# Editing an antibody Fv against a bacterial DUF1330 protein

The target is a bacterial DUF1330 domain-containing protein.

Target sequence: MKVMMQVECRDWDHWKKAYDAHAPVRVGFQQDIFVGHEAENPNNVVLIVEIPSMEAMQEFMQRPDNAKAIADSGVNVESIKVTPLAD

Starting Fv (heavy H: and light L:, each numbered sequentially; target residues have no prefix): VH: QVQLVQSGAEVKKPGASVKVSCKASGYTEEFETTSWVRQAPGQGIEWMGWILPDDIFYNYAQKVQGRVTMTTDRSTSTAYMDLRSLRSDDTAVYYCARKWGRSSVTSGGSGTMEVWGQGTTVTVSS VL: DVVMTQSPLSLPVTLGQPASISCRSSQSLPHNEGNYFLNWFQQRPGQSPRRLIYKASNRPSGVPDRFSGSGSGTDFTLKISRVEAEDVGFYYCMQSVELPYTFGGGTKVEIK

Backbone model:
Amino acid sequence: MKVMMQVECRDWDHWKKAYDAHAPVRVGFQQDIFVGHEAENPNNVVLIVEIPSMEAMQEFMQRPDNAKAIADSGVNVESIKVTPLAD
Amino acid sequence: QVQLVQSGAEVKKPGASVKVSCKASGYTEEFETTSWVRQAPGQGIEWMGWILPDDIFYNYAQKVQGRVTMTTDRSTSTAYMDLRSLRSDDTAVYYCARKWGRSSVTSGGSGTMEVWGQGTTVTVSS
Amino acid sequence: DVVMTQSPLSLPVTLGQPASISCRSSQSLPHNEGNYFLNWFQQRPGQSPRRLIYKASNRPSGVPDRFSGSGSGTDFTLKISRVEAEDVGFYYCMQSVELPYTFGGGTKVEIK
Repeated sequence: MKVMMQVECRDWDHWKKAYDAHAPVRVGFQQDIFVGHEAENPNNVVLIVEIPSMEAMQEFMQRPDNAKAIADSGVNVESIKVTPLAD
Repeated sequence: QVQLVQSGAEVKKPGASVKVSCKASGYTEEFETTSWVRQAPGQGIEWMGWILPDDIFYNYAQKVQGRVTMTTDRSTSTAYMDLRSLRSDDTAVYYCARKWGRSSVTSGGSGTMEVWGQGTTVTVSS
Repeated sequence: DVVMTQSPLSLPVTLGQPASISCRSSQSLPHNEGNYFLNWFQQRPGQSPRRLIYKASNRPSGVPDRFSGSGSGTDFTLKISRVEAEDVGFYYCMQSVELPYTFGGGTKVEIK
């Protein structure tokens, strides 16, 4: 299923570098469709990704290796929003 | 405007559990992150944890790790905090708080703990 | 954990006079374009906390303009330009940069 993820980070370039470095953490869980940010605010990250299910997302988000990847990326964790998409 | 209404006061014995509810009413276009804090009698405020909508991601304070479960119910706009294996030092007023809106260029970023519930007094005594 | 230290612990004030509360973090707080993730809350007697200031210096709608926040790095200040009787209560700072979120010990404001 496709989801949109929105998150505030402190610095886009730092976030993007960390995101790319942690790609192995996401293998088998998610496929990236879009990785970018709001045009007028580079620190407002936007992802569109393919995932197995919302239950799988809940389990993945709590994994220690993913929690470390999130912490290393400089995100405001309270800003994380996940929106299921339909076509 | 949004109001957060919490469940009523509870008196518990050591070893019991308590589940506090936090329901949003009024304009609730988006279900946002819920934070939980507590305040022991005559003490300051202690952060207990927070949870994203639909239980996507959550973190608990180390002091309550393993004894607390936070959950959400989007259909009723309600968040829950379940604290187990109660001890006398868990006696406190428990508050929920939610942020309003998402950080963006147009919203200007609202920060955290914008709207607070009225508090739920939990007394743990033998 | 980031330790938040408030001073003073007790602040007797005179009506109509300015008041100032300090909050210091054990480590420099990161920021986004000058927006430090440092918050101020007011708790009037017998009431739940309410937010006064977010991101160090932003005042939400509905908070009187006599309240202002400032600071950077490790040192932050809440100011009340002209104290009113309704300002009695406890004031708390809180960092929301990293988990666990941590509060200062509080400052009791009372009229002398």

All structures and effects on binding are computed, and none has been tested experimentally.

## Around Glu78 and the Lys81 strand

Trial 1, H:T33M/H:G101R, is predicted to be beneficial. H:Met33 gives up threonine's hydrogen bond to the Glu78 backbone but lies against both Val77 and Glu78. H:Arg101 reaches the target where glycine had no steady contact, hydrogen-bonding to Thr83 and leaning on Lys81 despite their like charges. Either edit could be responsible, and both enter the reference, the best design so far.

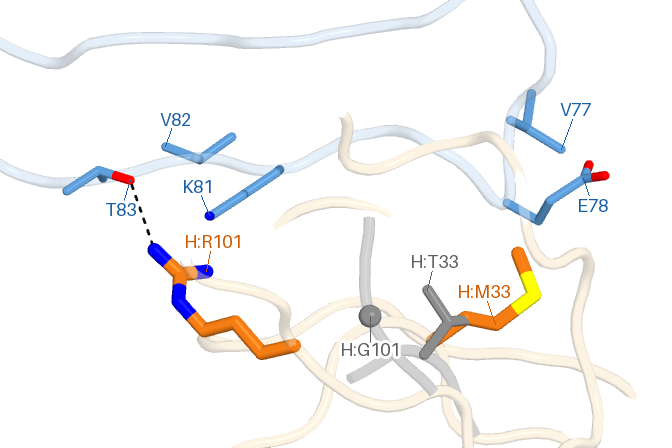
H:T33M/H:G101R beside Val77, Glu78, Lys81 and Thr83, with old side chains gray, new ones orange and target residues blue. Here and below, any dashes link polar atoms that lie close in one sampled model; the text follows the consensus of the predictions, so the two can differ.

## The Arg10 and Asn76 loops

In trial 2, H:T112G/L:H31F scores above the reference. L:His31 only grazed Arg10, whereas phenylalanine settles against Glu8, Cys9, Arg10, Val75 and Asn76, with a backbone hydrogen bond to Arg10. H:Gly112 swaps side-chain contact with Glu78 for a backbone hydrogen bond, and H:Lys99 gains a salt bridge to Glu78. The ring's broad contact plausibly helps, though it is not tested alone. Both edits carry forward.

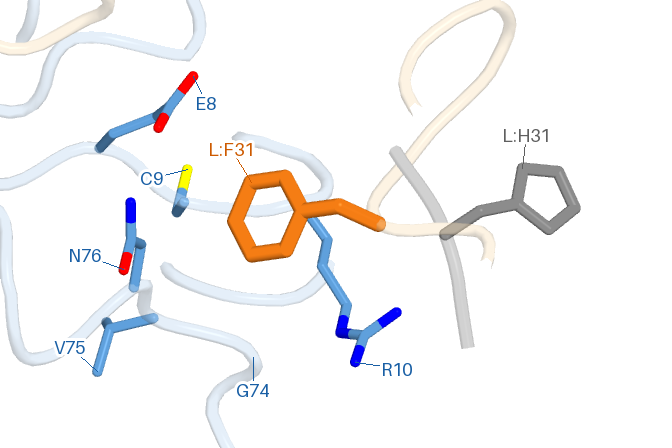
L:H31F with Glu8, Cys9, Arg10, Val75 and Asn76.

## CDR-H2 and the Met54–Ile70 helices

Trial 3, H:Y58W/H:G108Y, ranks far worse. H:Trp58 keeps tyrosine's contact with Gln62 and adds a backbone hydrogen bond, so nothing is visibly lost there. H:Tyr108 meets Ser79 where glycine hardly touched the target, while the H:Lys99 salt bridge and H:Arg101's backbone bond to Lys81 disappear. Added bulk may disturb CDR-H3, and the pair is dropped.

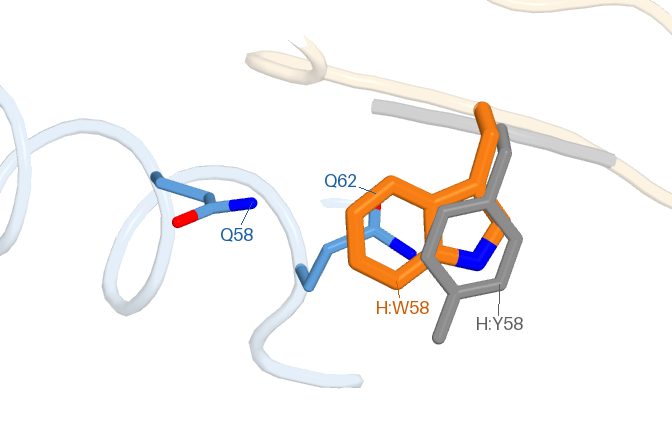
H:Y58W beside Gln58 and Gln62.

H:E32L/H:D54F, trial 4, is expected to enhance affinity. H:Leu32 rests on Lys81, as glutamate did. H:Asp54 only brushed Met54 and Gln58, but phenylalanine covers Met54, Val82 and Pro84, a nonpolar patch that should suit a ring better than a carboxylate. Both edits join the reference, although H:Gly112 loses its bond to Glu78.

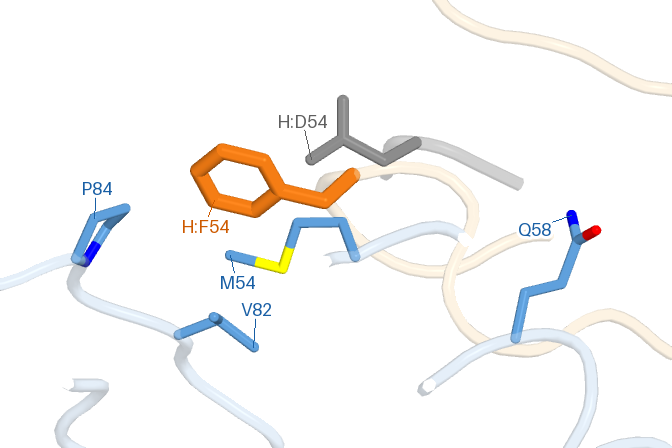
H:D54F among Met54, Gln58, Val82 and Pro84.

Trial 5 brings H:Y58L/H:G108L and scores far below the reference. Leucine at H:58 still touches Gln62 but loses the backbone bond to it and the contact with Gln58. H:Leu108 reaches Ser79, and the H:Lys99 salt bridge again breaks. Since the same positions change together as in trial 3, the blame cannot be divided.

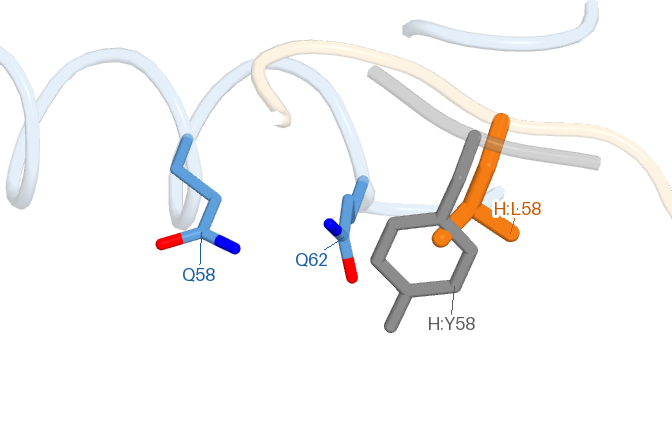
H:Y58L next to Gln58 and Gln62.

Trial 6, H:F57W/H:G109N, is predicted to be neutral. Tryptophan keeps phenylalanine's contacts with Met61, Gln62, Ala67 and Ile70, adding Val77 and a hydrogen bond to the Met61 backbone. H:Asn109 trades glycine's backbone bond to Glu78 for contact with Glu8 and Ser79. The H:Lys99 salt bridge goes here too, so losing it does not always lower the ranking. Gains and losses may cancel, and the reference stays.

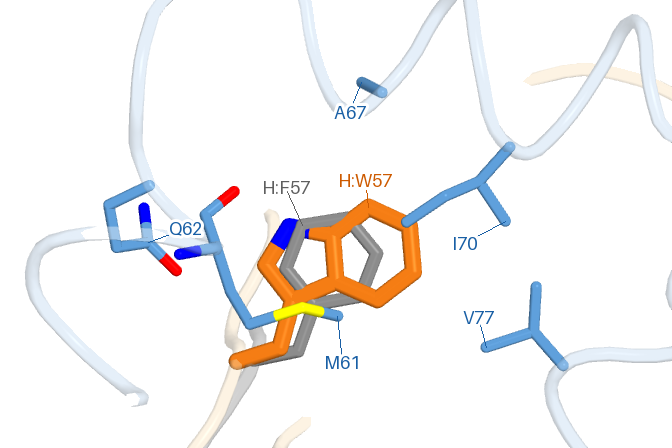
H:F57W with Met61, Gln62, Ala67, Ile70 and Val77.

## CDR-H1 and its Lys81 contact

For trial 7, H:L32R/L:F31L is expected to reduce affinity. H:Arg32 stays on Lys81 and adds a hydrogen bond to the Ser79 backbone, but H:Arg101 lets go of Lys81, perhaps because positive charges crowd together. L:Leu31 holds none of phenylalanine's contacts steadily, suggesting that hydrophobicity alone is insufficient there.

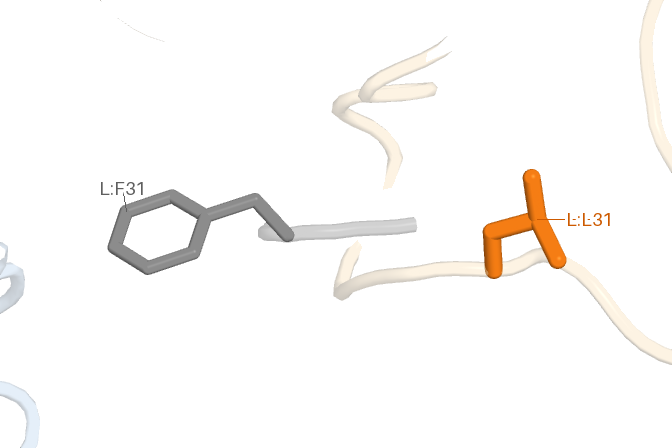
L:F31L, with the old binder overlaid on the new pose and no target residue near enough to draw.

With H:L32F/H:G108F, trial 8 ranks worse. H:Phe32 finds no partner beyond Lys81, which leucine already touched. H:Phe108 presses against Glu78 and Ser79, and H:Lys99 loses Glu78 altogether. This decline comes with H:Tyr58 unchanged, strengthening the suspicion that H:108 should stay small.

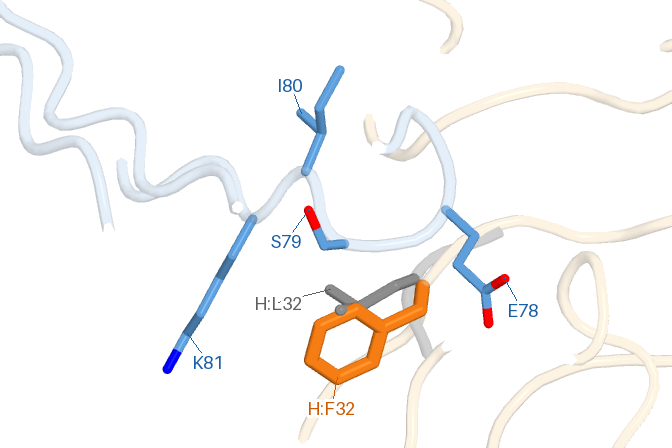
H:L32F near Glu78, Ser79, Ile80 and Lys81.

## Gln62, Glu78 and the CDR-L1 edge

Trial 9, H:Y58T/H:K99G, is predicted to be strongly deleterious. Threonine abandons tyrosine's contacts with Gln58 and Gln62, and glycine removes the positive charge paired with Glu78. New hydrogen bonds from H:Ser107 to Glu8 and Asn76 apparently cannot compensate.

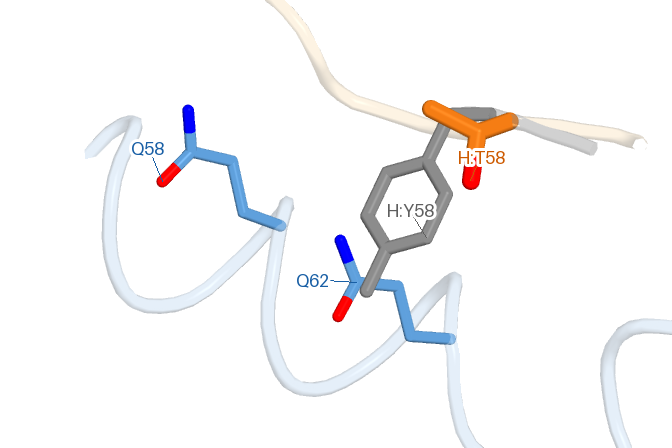
H:Y58T alongside Gln58 and Gln62.

H:D55I/L:F31Y scores below the reference in trial 10. H:Ile55 exchanges a backbone bond to Gln58 for contact with Met57, Met61 and Val82, but H:Ile56 loses both methionines, so the coverage largely changes hands. L:Tyr31 makes no steady contact, perhaps because its hydroxyl does not fit where phenylalanine sat.

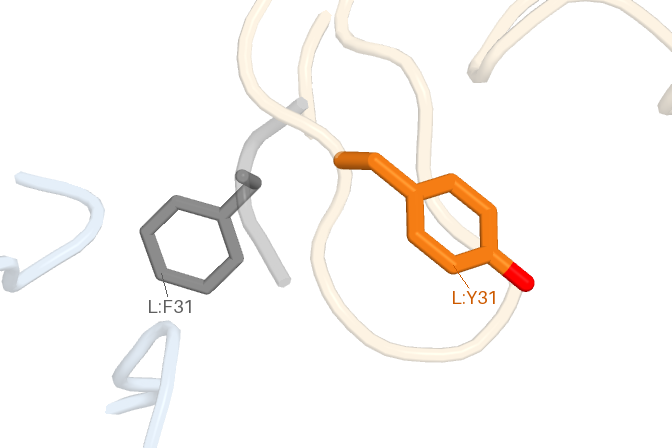
L:F31Y, with the old binder superposed on the new pose and no target residue within drawing range.

Trial 11 pairs H:K99N/L:N32Y, which is predicted to be deleterious. H:Asn99 hydrogen-bonds to Glu78 but, being uncharged, cannot form lysine's salt bridge. L:Tyr32 merely repeats asparagine's contacts with Arg10, including the bond to its backbone. The lost charge pair may matter, as may H:Arg101 leaving Lys81.

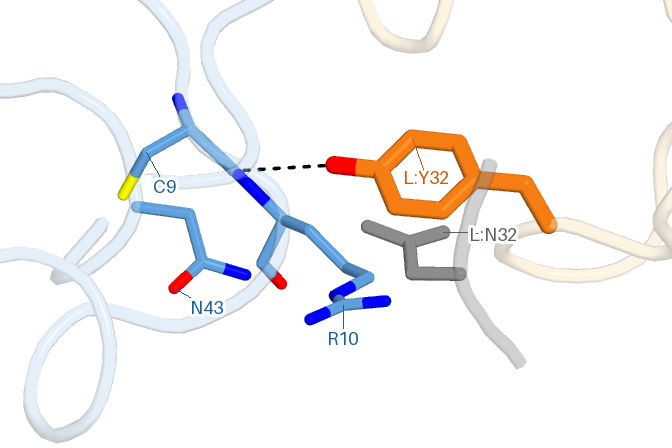
L:N32Y with Cys9, Arg10 and Asn43.

## CDR-H2 from Val82 to Gln62

In trial 12, H:P53L/H:T106I ranks far worse. H:Pro53 only skimmed Ile80, and H:Thr106 likewise Glu8. The edited Fv cannot be placed reliably on the target, so contacts offer no explanation. Proline's rigidity may help shape CDR-H2.

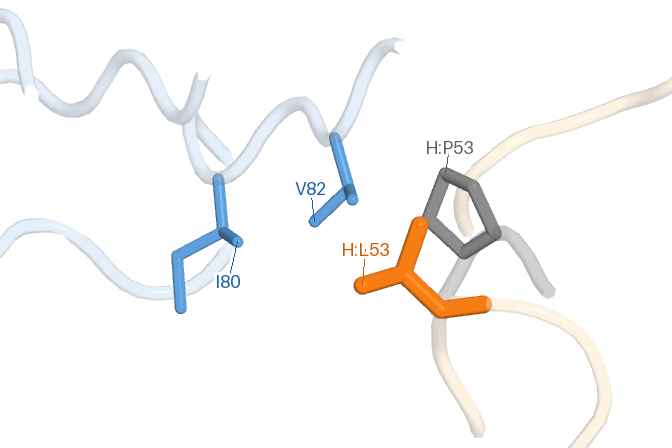
H:P53L near Ile80 and Val82.

A large drop in affinity is expected from trial 13, H:F54R/H:G111L. H:Arg54 still touches Met54, Val82 and Pro84, but brings a charge to that nonpolar surface. H:Leu111 loses glycine's backbone bond to Glu78 and only grazes Glu8 and Asn76. The Fv shifts position and the H:Lys99 salt bridge breaks, which either edit could cause.

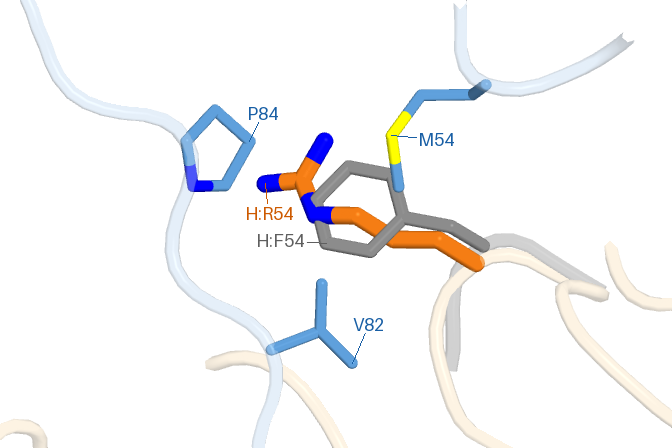
H:F54R against Met54, Val82 and Pro84.

Trial 14, H:F57M/H:R101Q, scores below the reference. H:Met57 keeps Met61 and Ile70 but misses Gln62 and Ala67, which the ring reached. H:Gln101 still touches Lys81 but lacks arginine's hydrogen bonds to Lys81, Val82 and Thr83. Both sites thin out, and both may contribute.

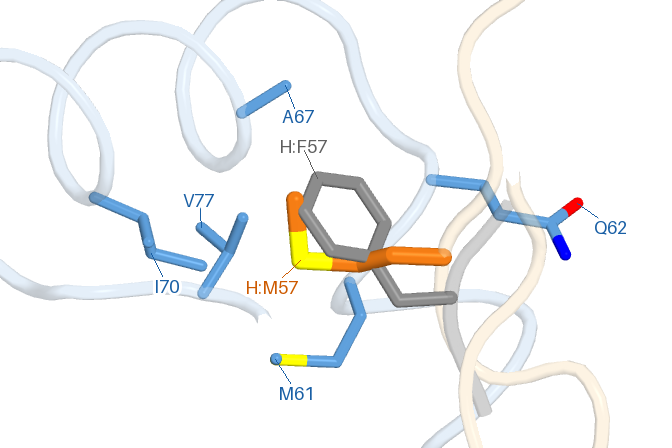
H:F57M among Met61, Gln62, Ala67, Ile70 and Val77.

Trial 15, H:F54L/H:I56R, is predicted to be highly deleterious. H:Leu54 leaves the Met54/Val82/Pro84 patch for Gln58 and Met61, while H:Arg56 moves from isoleucine's partners, Met57 and Met61, to Gln62. The whole Fv is displaced, probably because neighboring hydrophobic anchors change at once.

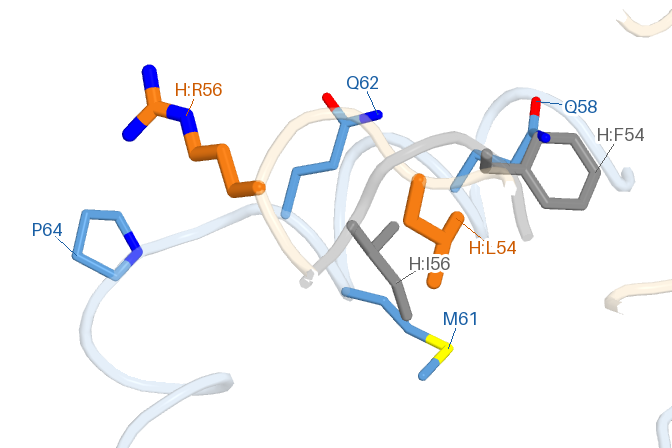
H:F54L/H:I56R with Gln58, Met61, Gln62 and Pro64, the old binder overlaid on the new pose.

## The assembled interface

The best design is the reference from trial 4, carrying H:E32L/H:T33M/H:D54F/H:G101R/H:T112G/L:H31F. It ranks far better than the start, and its interface is predicted with confidence.

Final Fv: VH: QVQLVQSGAEVKKPGASVKVSCKASGYTEEFLMTSWVRQAPGQGIEWMGWILPFDIFYNYAQKVQGRVTMTTDRSTSTAYMDLRSLRSDDTAVYYCARKWRRSSVTSGGSGGMEVWGQGTTVTVSS VL: DVVMTQSPLSLPVTLGQPASISCRSSQSLPFNEGNYFLNWFQQRPGQSPRRLIYKASNRPSGVPDRFSGSGSGTDFTLKISRVEAEDVGFYYCMQSVELPYTFGGGTKVEIK

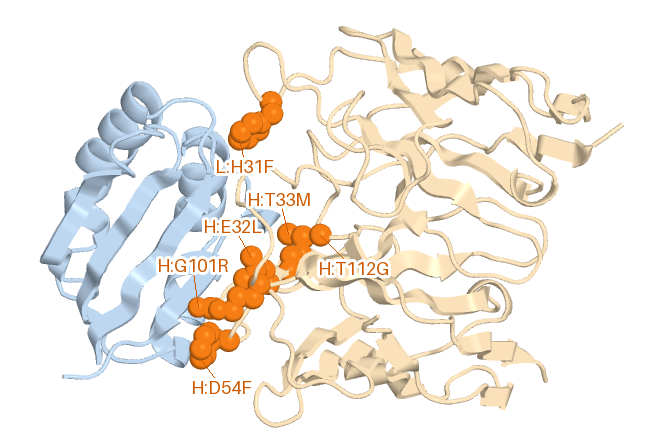
The final complex, with the target pale blue, the binder pale orange and side chains that differ from the start as orange spheres.

## What this target wants

Every trial changes two residues, so single-position preferences are inferences. The predictions favor a hydrophobic CDR-H2: phenylalanine at H:54 over Met54, Val82 and Pro84, isoleucine at H:56 against Met57 and Met61, and a large aromatic at H:57 between Met61 and Ile70. They also favor keeping H:Pro53, and H:Tyr58 beside Gln62.

Around Glu78, the favored arrangement is H:Met33 for nonpolar contact, H:Lys99 for charge pairing, and a glycine-rich H:108–112 stretch offering backbone hydrogen bonds. H:Leu32 rests on Lys81, while H:Arg101 supplies hydrogen bonds along that strand. Between the Arg10 and Asn76 loops, phenylalanine at L:31 engages where histidine, leucine and tyrosine scarcely do.

The models argue against bulk at H:108 or H:111, arginine on the hydrophobic patches, and removing the positive charge at H:99.